The target was a transfer agent protein from Hyphomicrobiales bacteria, or possibly one domain of it, and the binder was a nanobody (VHH).

Target sequence: MANRLRGEVEAVLDGERRTLCLTLGALAELETALKADDLGALARRFGEGRLKAREAIAVIGAGLRGAGQAVGDDEVAAMRIDGGAAGFVRLVGQLLEATFEGGEA

Starting nanobody: QVQLQESGGGLVQAGDSLRLSCAASGRSISDYTMGWFRQAPGKEREFVAGINRSGDSTHYADFVKGRFTISRDNVKNTVYLQMNSLKPEDTAVYYCAASGYRLLTAYEASYDYWGQGTQVTVSS

The site comprised a helix end and loop spanning target F46 to L51, together with a helical stretch from A86 to E101. It offered hydrophobic side chains, exposed backbone and several charges, and the nanobody approached it mainly through CDR3. Numbering is sequential along each chain and follows no antibody scheme.

All structures and binding outcomes here were computed, and none was measured in an assay. Each design was made from, and compared with, the best one so far, called the reference. Mutations always belong to the nanobody.

## Design 1: Y101L + Y107F

In CDR3, Y101 hydrogen-bonded to the backbone of target R90 and lay against Q94. Y107 packed against target F46, G49, L51 and V89 and hydrogen-bonded to the L51 backbone. The predicted effect of Y101L + Y107F on binding was favorable, and this design became the reference.

L101 rested on target G93 and Q94, while F107 kept the tyrosine's packing and added target R50. Both hydrogen bonds were apparently dispensable, perhaps because a plain ring suited the largely nonpolar patch, but neither mutation could be credited alone.

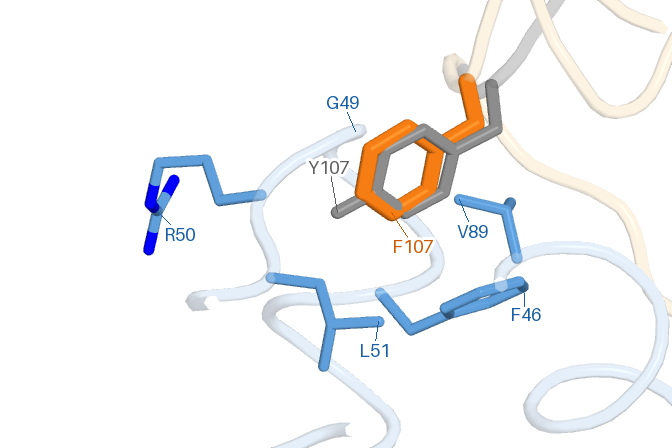
Y107F beside target F46, G49, R50, L51 and V89, with the old side chain gray, the new one orange and target residues blue. These views use one predicted model apiece and draw its polar contacts as dashes; the discussion ignores those that don't recur across predictions.

## Design 2: T105R + F107I

T105 packed on target F46 and hydrogen-bonded to its backbone, and F107 occupied the adjoining patch. Against the reference, T105R + F107I sharply lowered predicted affinity.

No reliable binding pose emerged. Arginine may have been too long for the threonine's place, or isoleucine a poor substitute for a flat ring.

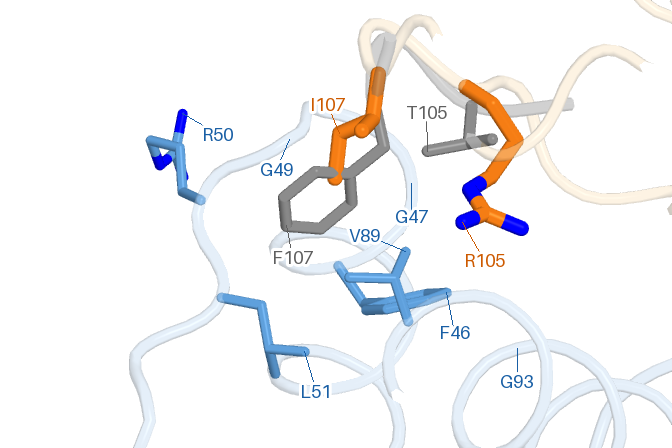
T105R + F107I near target F46, G47, L51 and V89.

## Design 3: D112N

D112, late in CDR3, formed a salt bridge with target R90. D112N was predicted to be roughly binding-neutral, and the reference stood.

The uncharged N112 only grazed target R90. The salt bridge therefore seemed to contribute little, as is common for ion pairs exposed to water.

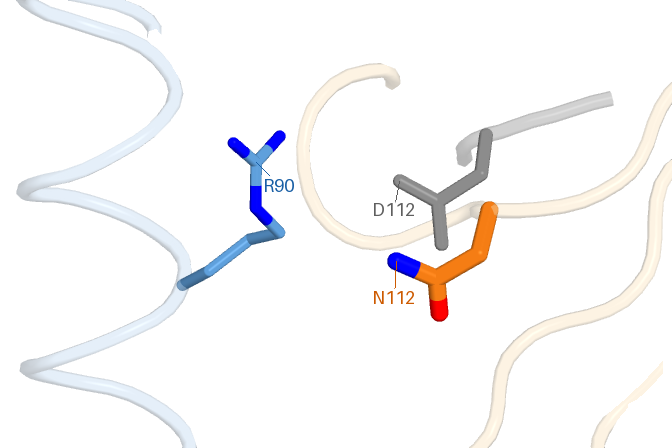
D112N beside target R90.

## Design 4: A106N + F107E

A106 made a backbone-to-backbone hydrogen bond with target G47 and lay against E48, while F107 covered the patch around target F46. Predicted binding was greatly diminished by A106N + F107E.

The complex could not be modelled with confidence. Burying glutamate among nonpolar groups would be costly, although the larger residue at 106 may also have interfered.

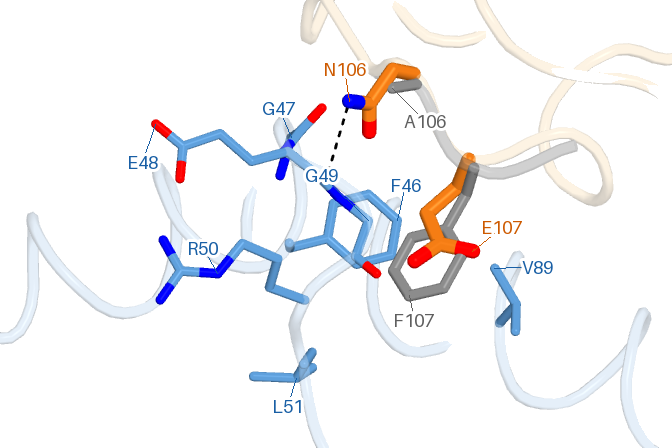
A106N + F107E near target F46, G47, E48 and V89.

## Design 5: G100W + L103R

Nanobody G100 had no steady target contact. L103 packed against target F46 and L96, and its backbone hydrogen-bonded to E97. With G100W + L103R, affinity was expected to stay about where it was, so neither was retained.

W100 also found no lasting partner. R103 instead lay against target F100 and formed a salt bridge with target E101, and nanobody L101 gained contact with target E97. The new interactions may have offset the lost ones.

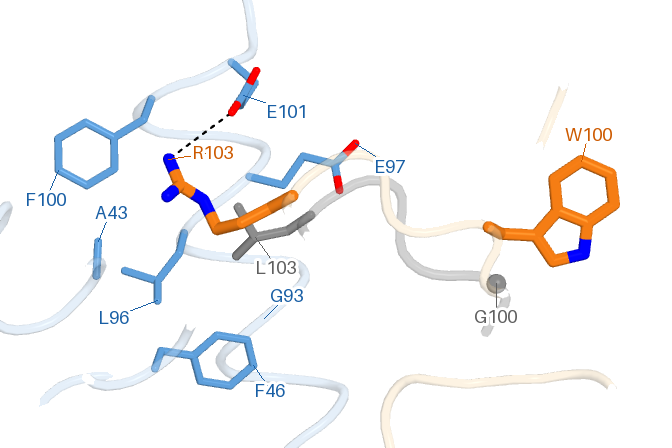
G100W + L103R with target F46, L96, E97, F100 and E101.

## Design 6: L101V + R102N

L101 rested on target G93 and Q94. R102 engaged target E97 through packing, a salt bridge and a backbone hydrogen bond, but also sat near the like charge of target R4. The computed verdict on L101V + R102N was strongly unfavorable.

No pose was trustworthy. Losing the positive charge opposite target E97 was a plausible cause, though the branched valine could have contributed.

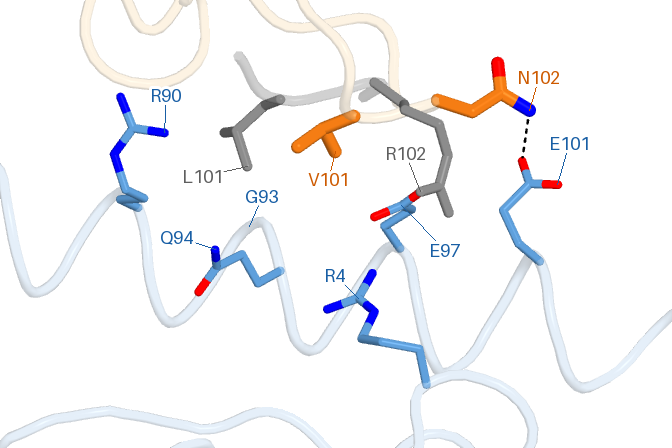
L101V + R102N near target R4, G93, Q94, E97 and E101.

## Design 7: G100R + L104I

Nanobody G100 lacked a steady partner, and L104 only brushed target G47. Relative to the reference, G100R + L104I raised predicted affinity, and both were carried forward.

R100 made no persistent contact, and I104 remained at the fringe of target G47. The contacts did not explain the gain; an effect on the shape of CDR3 was one possibility.

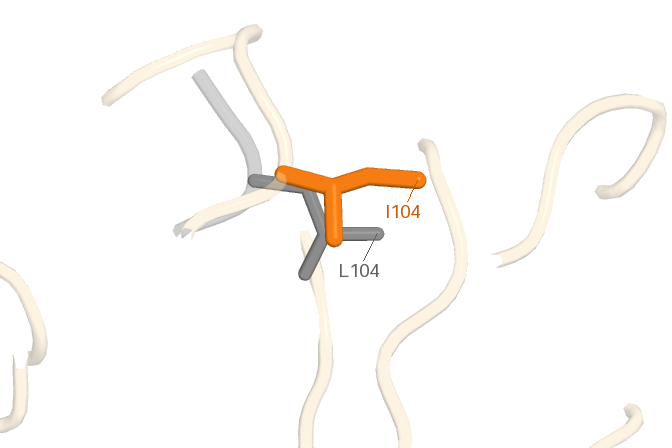
L104I, with no target residue close enough to be drawn.

## Design 8: S110V + D112N

S110 lightly touched target F46, V89 and R90, and D112 no longer had a steady contact in this reference. S110V + D112N was a predicted gain for binding and became the new reference.

V110 packed against target R90, while N112 stayed unengaged. Nanobody R102 added packing and a salt bridge with target E101, and T105 added contact with target G47. Since D112N alone had been neutral in an earlier background, the added nonpolar surface of valine was the likelier cause.

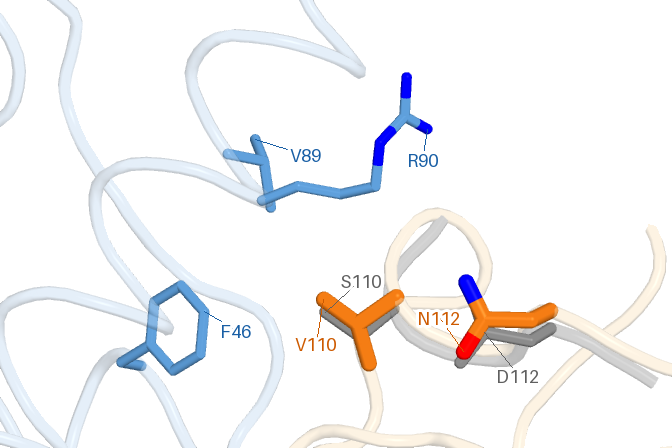
S110V + D112N near target F46, V89 and R90.

## Design 9: I104F + T105I

I104 skimmed target G47. T105 packed against target F46 and G47 and hydrogen-bonded to the F46 backbone. Modelled binding was severely diminished by I104F + T105I.

No convincing pose was found. Isoleucine keeps threonine's branching but lacks its hydroxyl, which may have mattered; the phenylalanine could equally have crowded the loop.

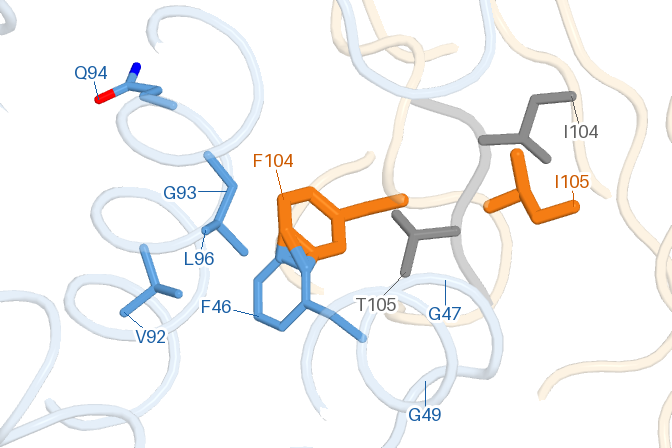
I104F + T105I near target F46, G47, G93 and L96.

## Design 10: T105Y + F107I

T105 held the backbone of target F46, and F107 lay across target F46, G49, R50, L51 and V89. With T105Y + F107I, affinity was expected to fall steeply.

The placement of the nanobody was uncertain. As in design 2, a large residue at 105 came with loss of the ring at 107, so the two effects could not be separated.

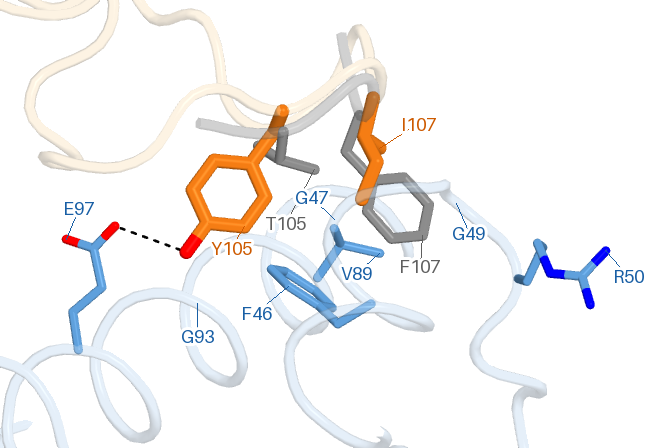
T105Y + F107I near target F46, G47, R50 and V89.

## Design 11: L101N

L101 now packed along the target helix at G93, Q94 and E97. The prediction for L101N was favorable, and it was adopted into the reference.

N101 hydrogen-bonded to the backbone of target G93 and kept contact with E97. Nanobody R102 exchanged its salt bridge with target E101 for a hydrogen bond to that residue's backbone. L103 gained packing on target E101, and T105 lost its packing on target G47. Glycine leaves a helix backbone accessible, which probably suited a short amide able to bond to it.

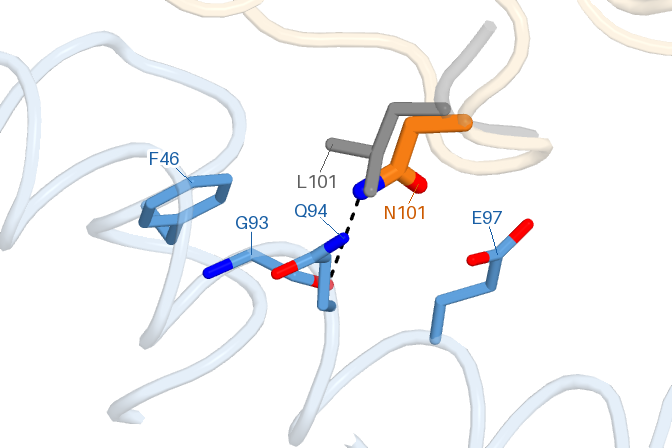
L101N beside target F46, G93, Q94 and E97.

## Design 12: N101M + F107Y

N101 bonded to the backbone of target G93, and F107 filled the patch between target F46 and V89. Compared with the reference, N101M + F107Y lowered predicted affinity.

M101 packed on target F46 and G93 without the hydrogen bond. Y107 bonded to the target L51 backbone but lost packing on R50 and L51. Nanobody R102 also lost its bonds to the backbone of target E101 and G102. Either mutation could have shifted the loop.

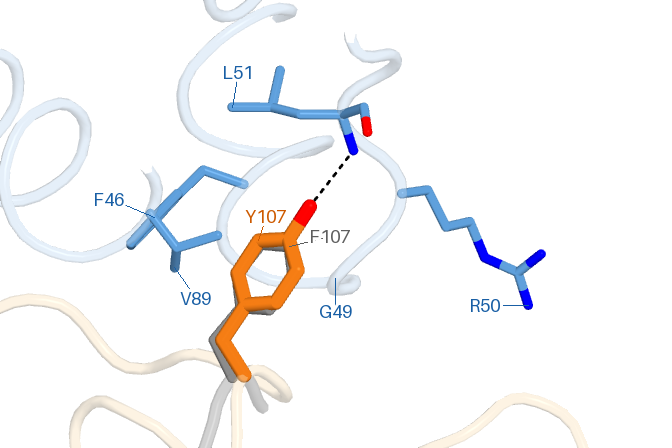
F107Y beside target F46, G49, R50, L51 and V89.

## Design 13: N101M + T105G

N101 and T105 hydrogen-bonded to the target backbone at G93 and F46, respectively. N101M + T105G was a large predicted loss for binding.

M101 merely rested on target G93, and G105 hardly reached target G47. Nanobody R102 lost its packing on target E101 and its bond to G102. The loss exceeded that of design 12, which shared N101M, suggesting that the threonine helped anchor the loop.

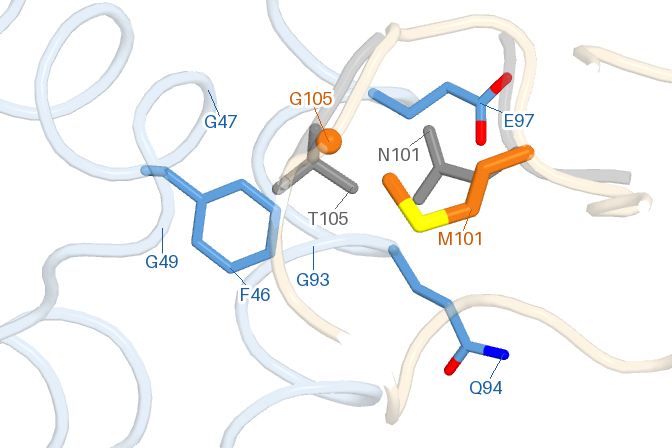
N101M + T105G near target F46, G47, G93 and E97.

## Design 14: L103Y

L103 lay against target L96, E97 and E101. Predicted binding was greatly diminished by L103Y.

Y103 packed on target A43 instead, and nanobody R102 lost its salt bridge with target E97 and its bonds to the E101 and G102 backbone. The rigid ring probably did not fit the leucine's place and displaced its neighbor, whereas the flexible arginine of design 5 had been accommodated.

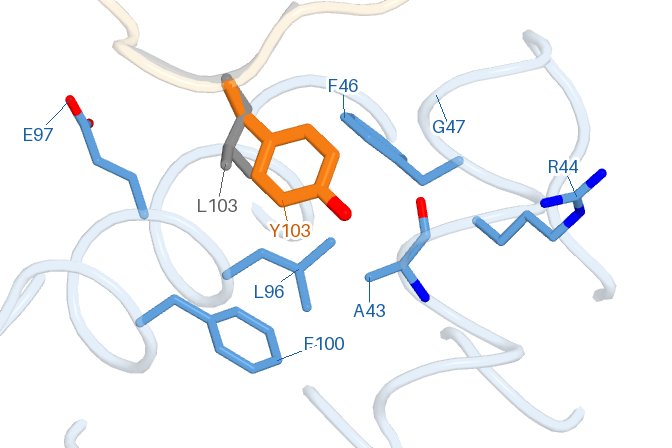
L103Y among target A43, F46, L96, E97 and F100.

## Design 15: H59Y + A109R

H59, in CDR2, only grazed target G47 and E48. A109 packed on target A86, and its backbone hydrogen-bonded to R90. With H59Y + A109R, affinity was expected to decrease sharply.

Y59 packed against target E48, and R109 kept the alanine's contacts. However, nanobody N101 and R102 lost their bonds to target G93 and G102, respectively. The local contacts did not explain this, although a positive charge beside target R90 may have been unwelcome.

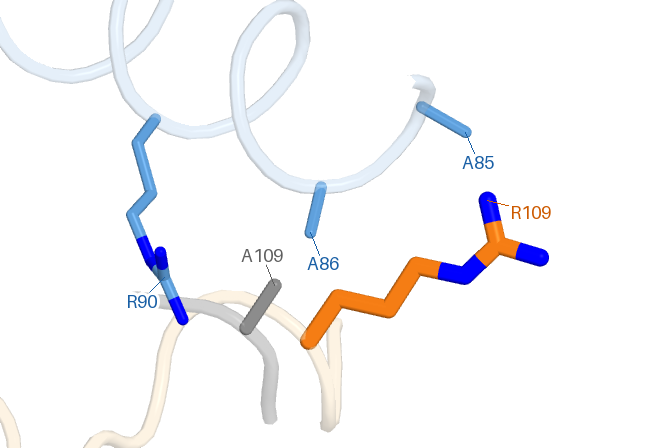
A109R beside target A85, A86 and R90.

## Design 16: R102E + A106G

R102 formed a salt bridge with target E97, packed on E97 and E101, and bonded to the backbone of E101 and G102. A106 lay against target E48 and paired with the G47 backbone. The computed call on R102E + A106G was strongly unfavorable.

No dependable pose resulted. Glutamate would be repelled by the acidic target residues, and glycine may also have loosened the loop.

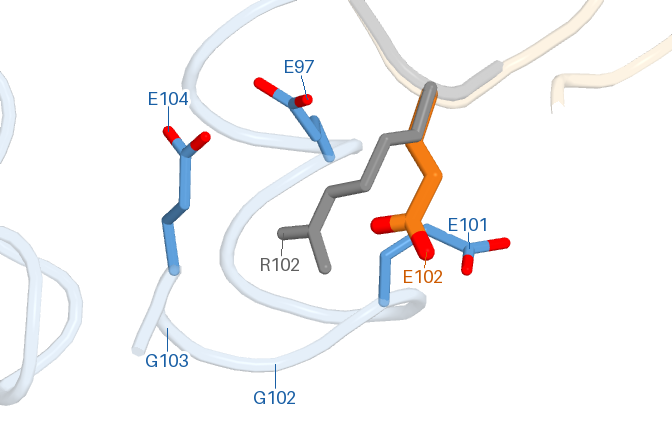
R102E, laid onto the reference pose, with target E97, E101, G102, G103 and E104.

## Design 17: N101G

N101 bonded to the backbone of target G93 and packed against E97. Against the reference, N101G markedly lowered predicted affinity.

G101 scarcely touched target E97, and nanobody R102 lost both its salt bridge with that residue and its bond to the target E101 backbone. A side chain at 101 thus appeared to help position the neighboring arginine.

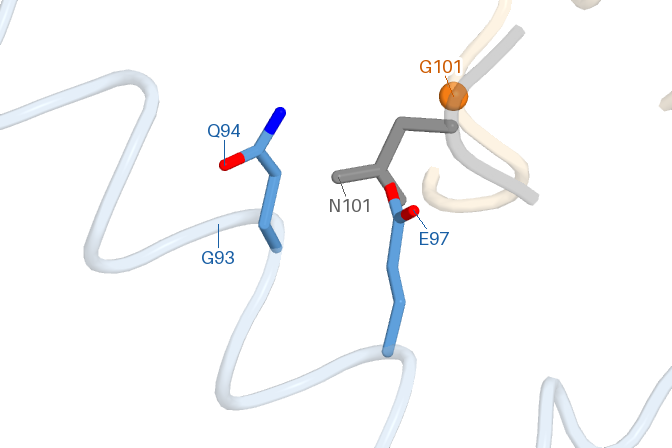
N101G beside target G93, Q94 and E97.

## Design 18: F107A + V110F

F107 covered target F46, G49, R50, L51 and V89, and V110 now also leaned on target F46. F107A + V110F was a heavy predicted loss for binding.

The nanobody could not be placed with confidence. Alanine probably left the patch uncovered, and a ring at 110 apparently could not compensate, or was itself too bulky.

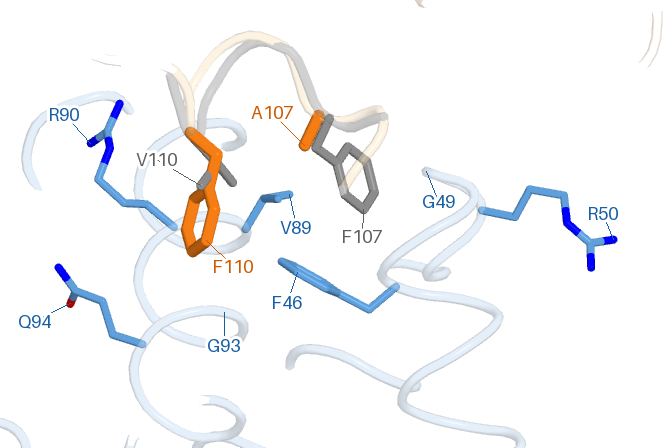
F107A + V110F near target F46, R50, V89 and R90.

## Design 19: R53I + F107P

R53, in CDR2, had only a glancing contact with target E104, while F107 packed broadly around target F46. Modelled binding was severely diminished by R53I + F107P.

There was no credible pose to inspect. Proline removes the aromatic ring and constrains the backbone, making it the likelier cause, though R53I was not tested alone.

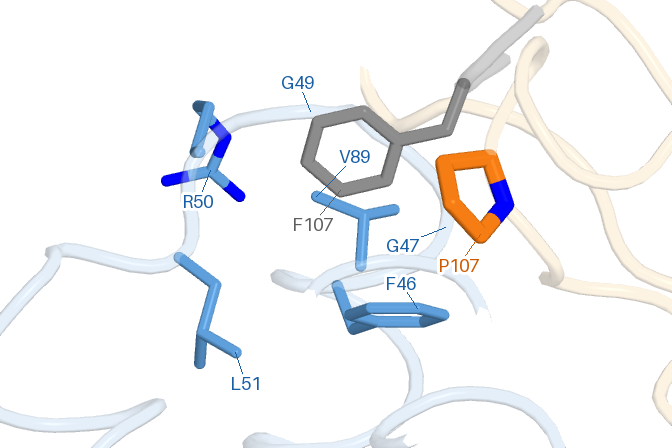
F107P near target F46, G49, R50, L51 and V89.

## What the predictions favor

The best design was design 11, which carried G100R + Y101N + L104I + Y107F + S110V + D112N. It was predicted to bind far better than the starting nanobody, with a confidently modelled interface.

Final nanobody: QVQLQESGGGLVQAGDSLRLSCAASGRSISDYTMGWFRQAPGKEREFVAGINRSGDSTHYADFVKGRFTISRDNVKNTVYLQMNSLKPEDTAVYYCAASRNRLITAFEAVYNYWGQGTQVTVSS

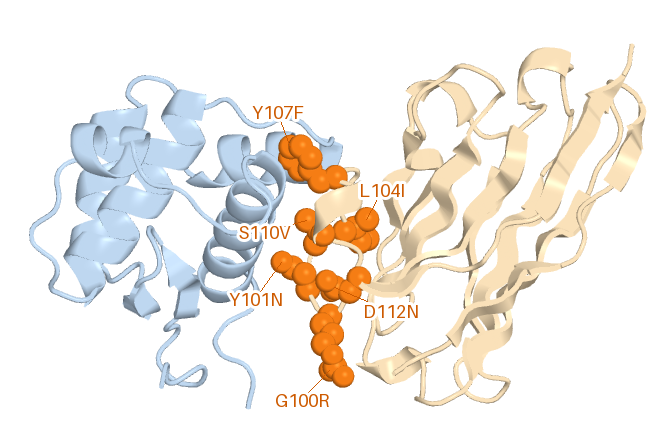
The whole final complex, with the target pale blue, the nanobody pale orange and the side chains that differ from the start as orange spheres.

The predictions favored a CDR3 that covered the nonpolar patch at target F46, L51 and V89 with an aromatic ring at 107, preferably phenylalanine. Around it, T105 and A106 bonded to the backbone of target F46 and G47, A109 sat against target A86, and valine at 110 added modest packing.

Along the target helix, they favored asparagine at 101 for the G93 backbone, arginine at 102 for the acidic E97 and E101, and leucine at 103 beside L96. A salt bridge from 112 to target R90 appeared unnecessary, and the roles of nanobody R100 and I104 remained unexplained.

The clearest things to avoid were glycine at 101 and tyrosine at 103, each predicted to be harmful alone. Every design that removed the ring at 107 or replaced R102, T105, A106 or A109 also scored far worse in predicted binding, though always with a second mutation sharing the blame.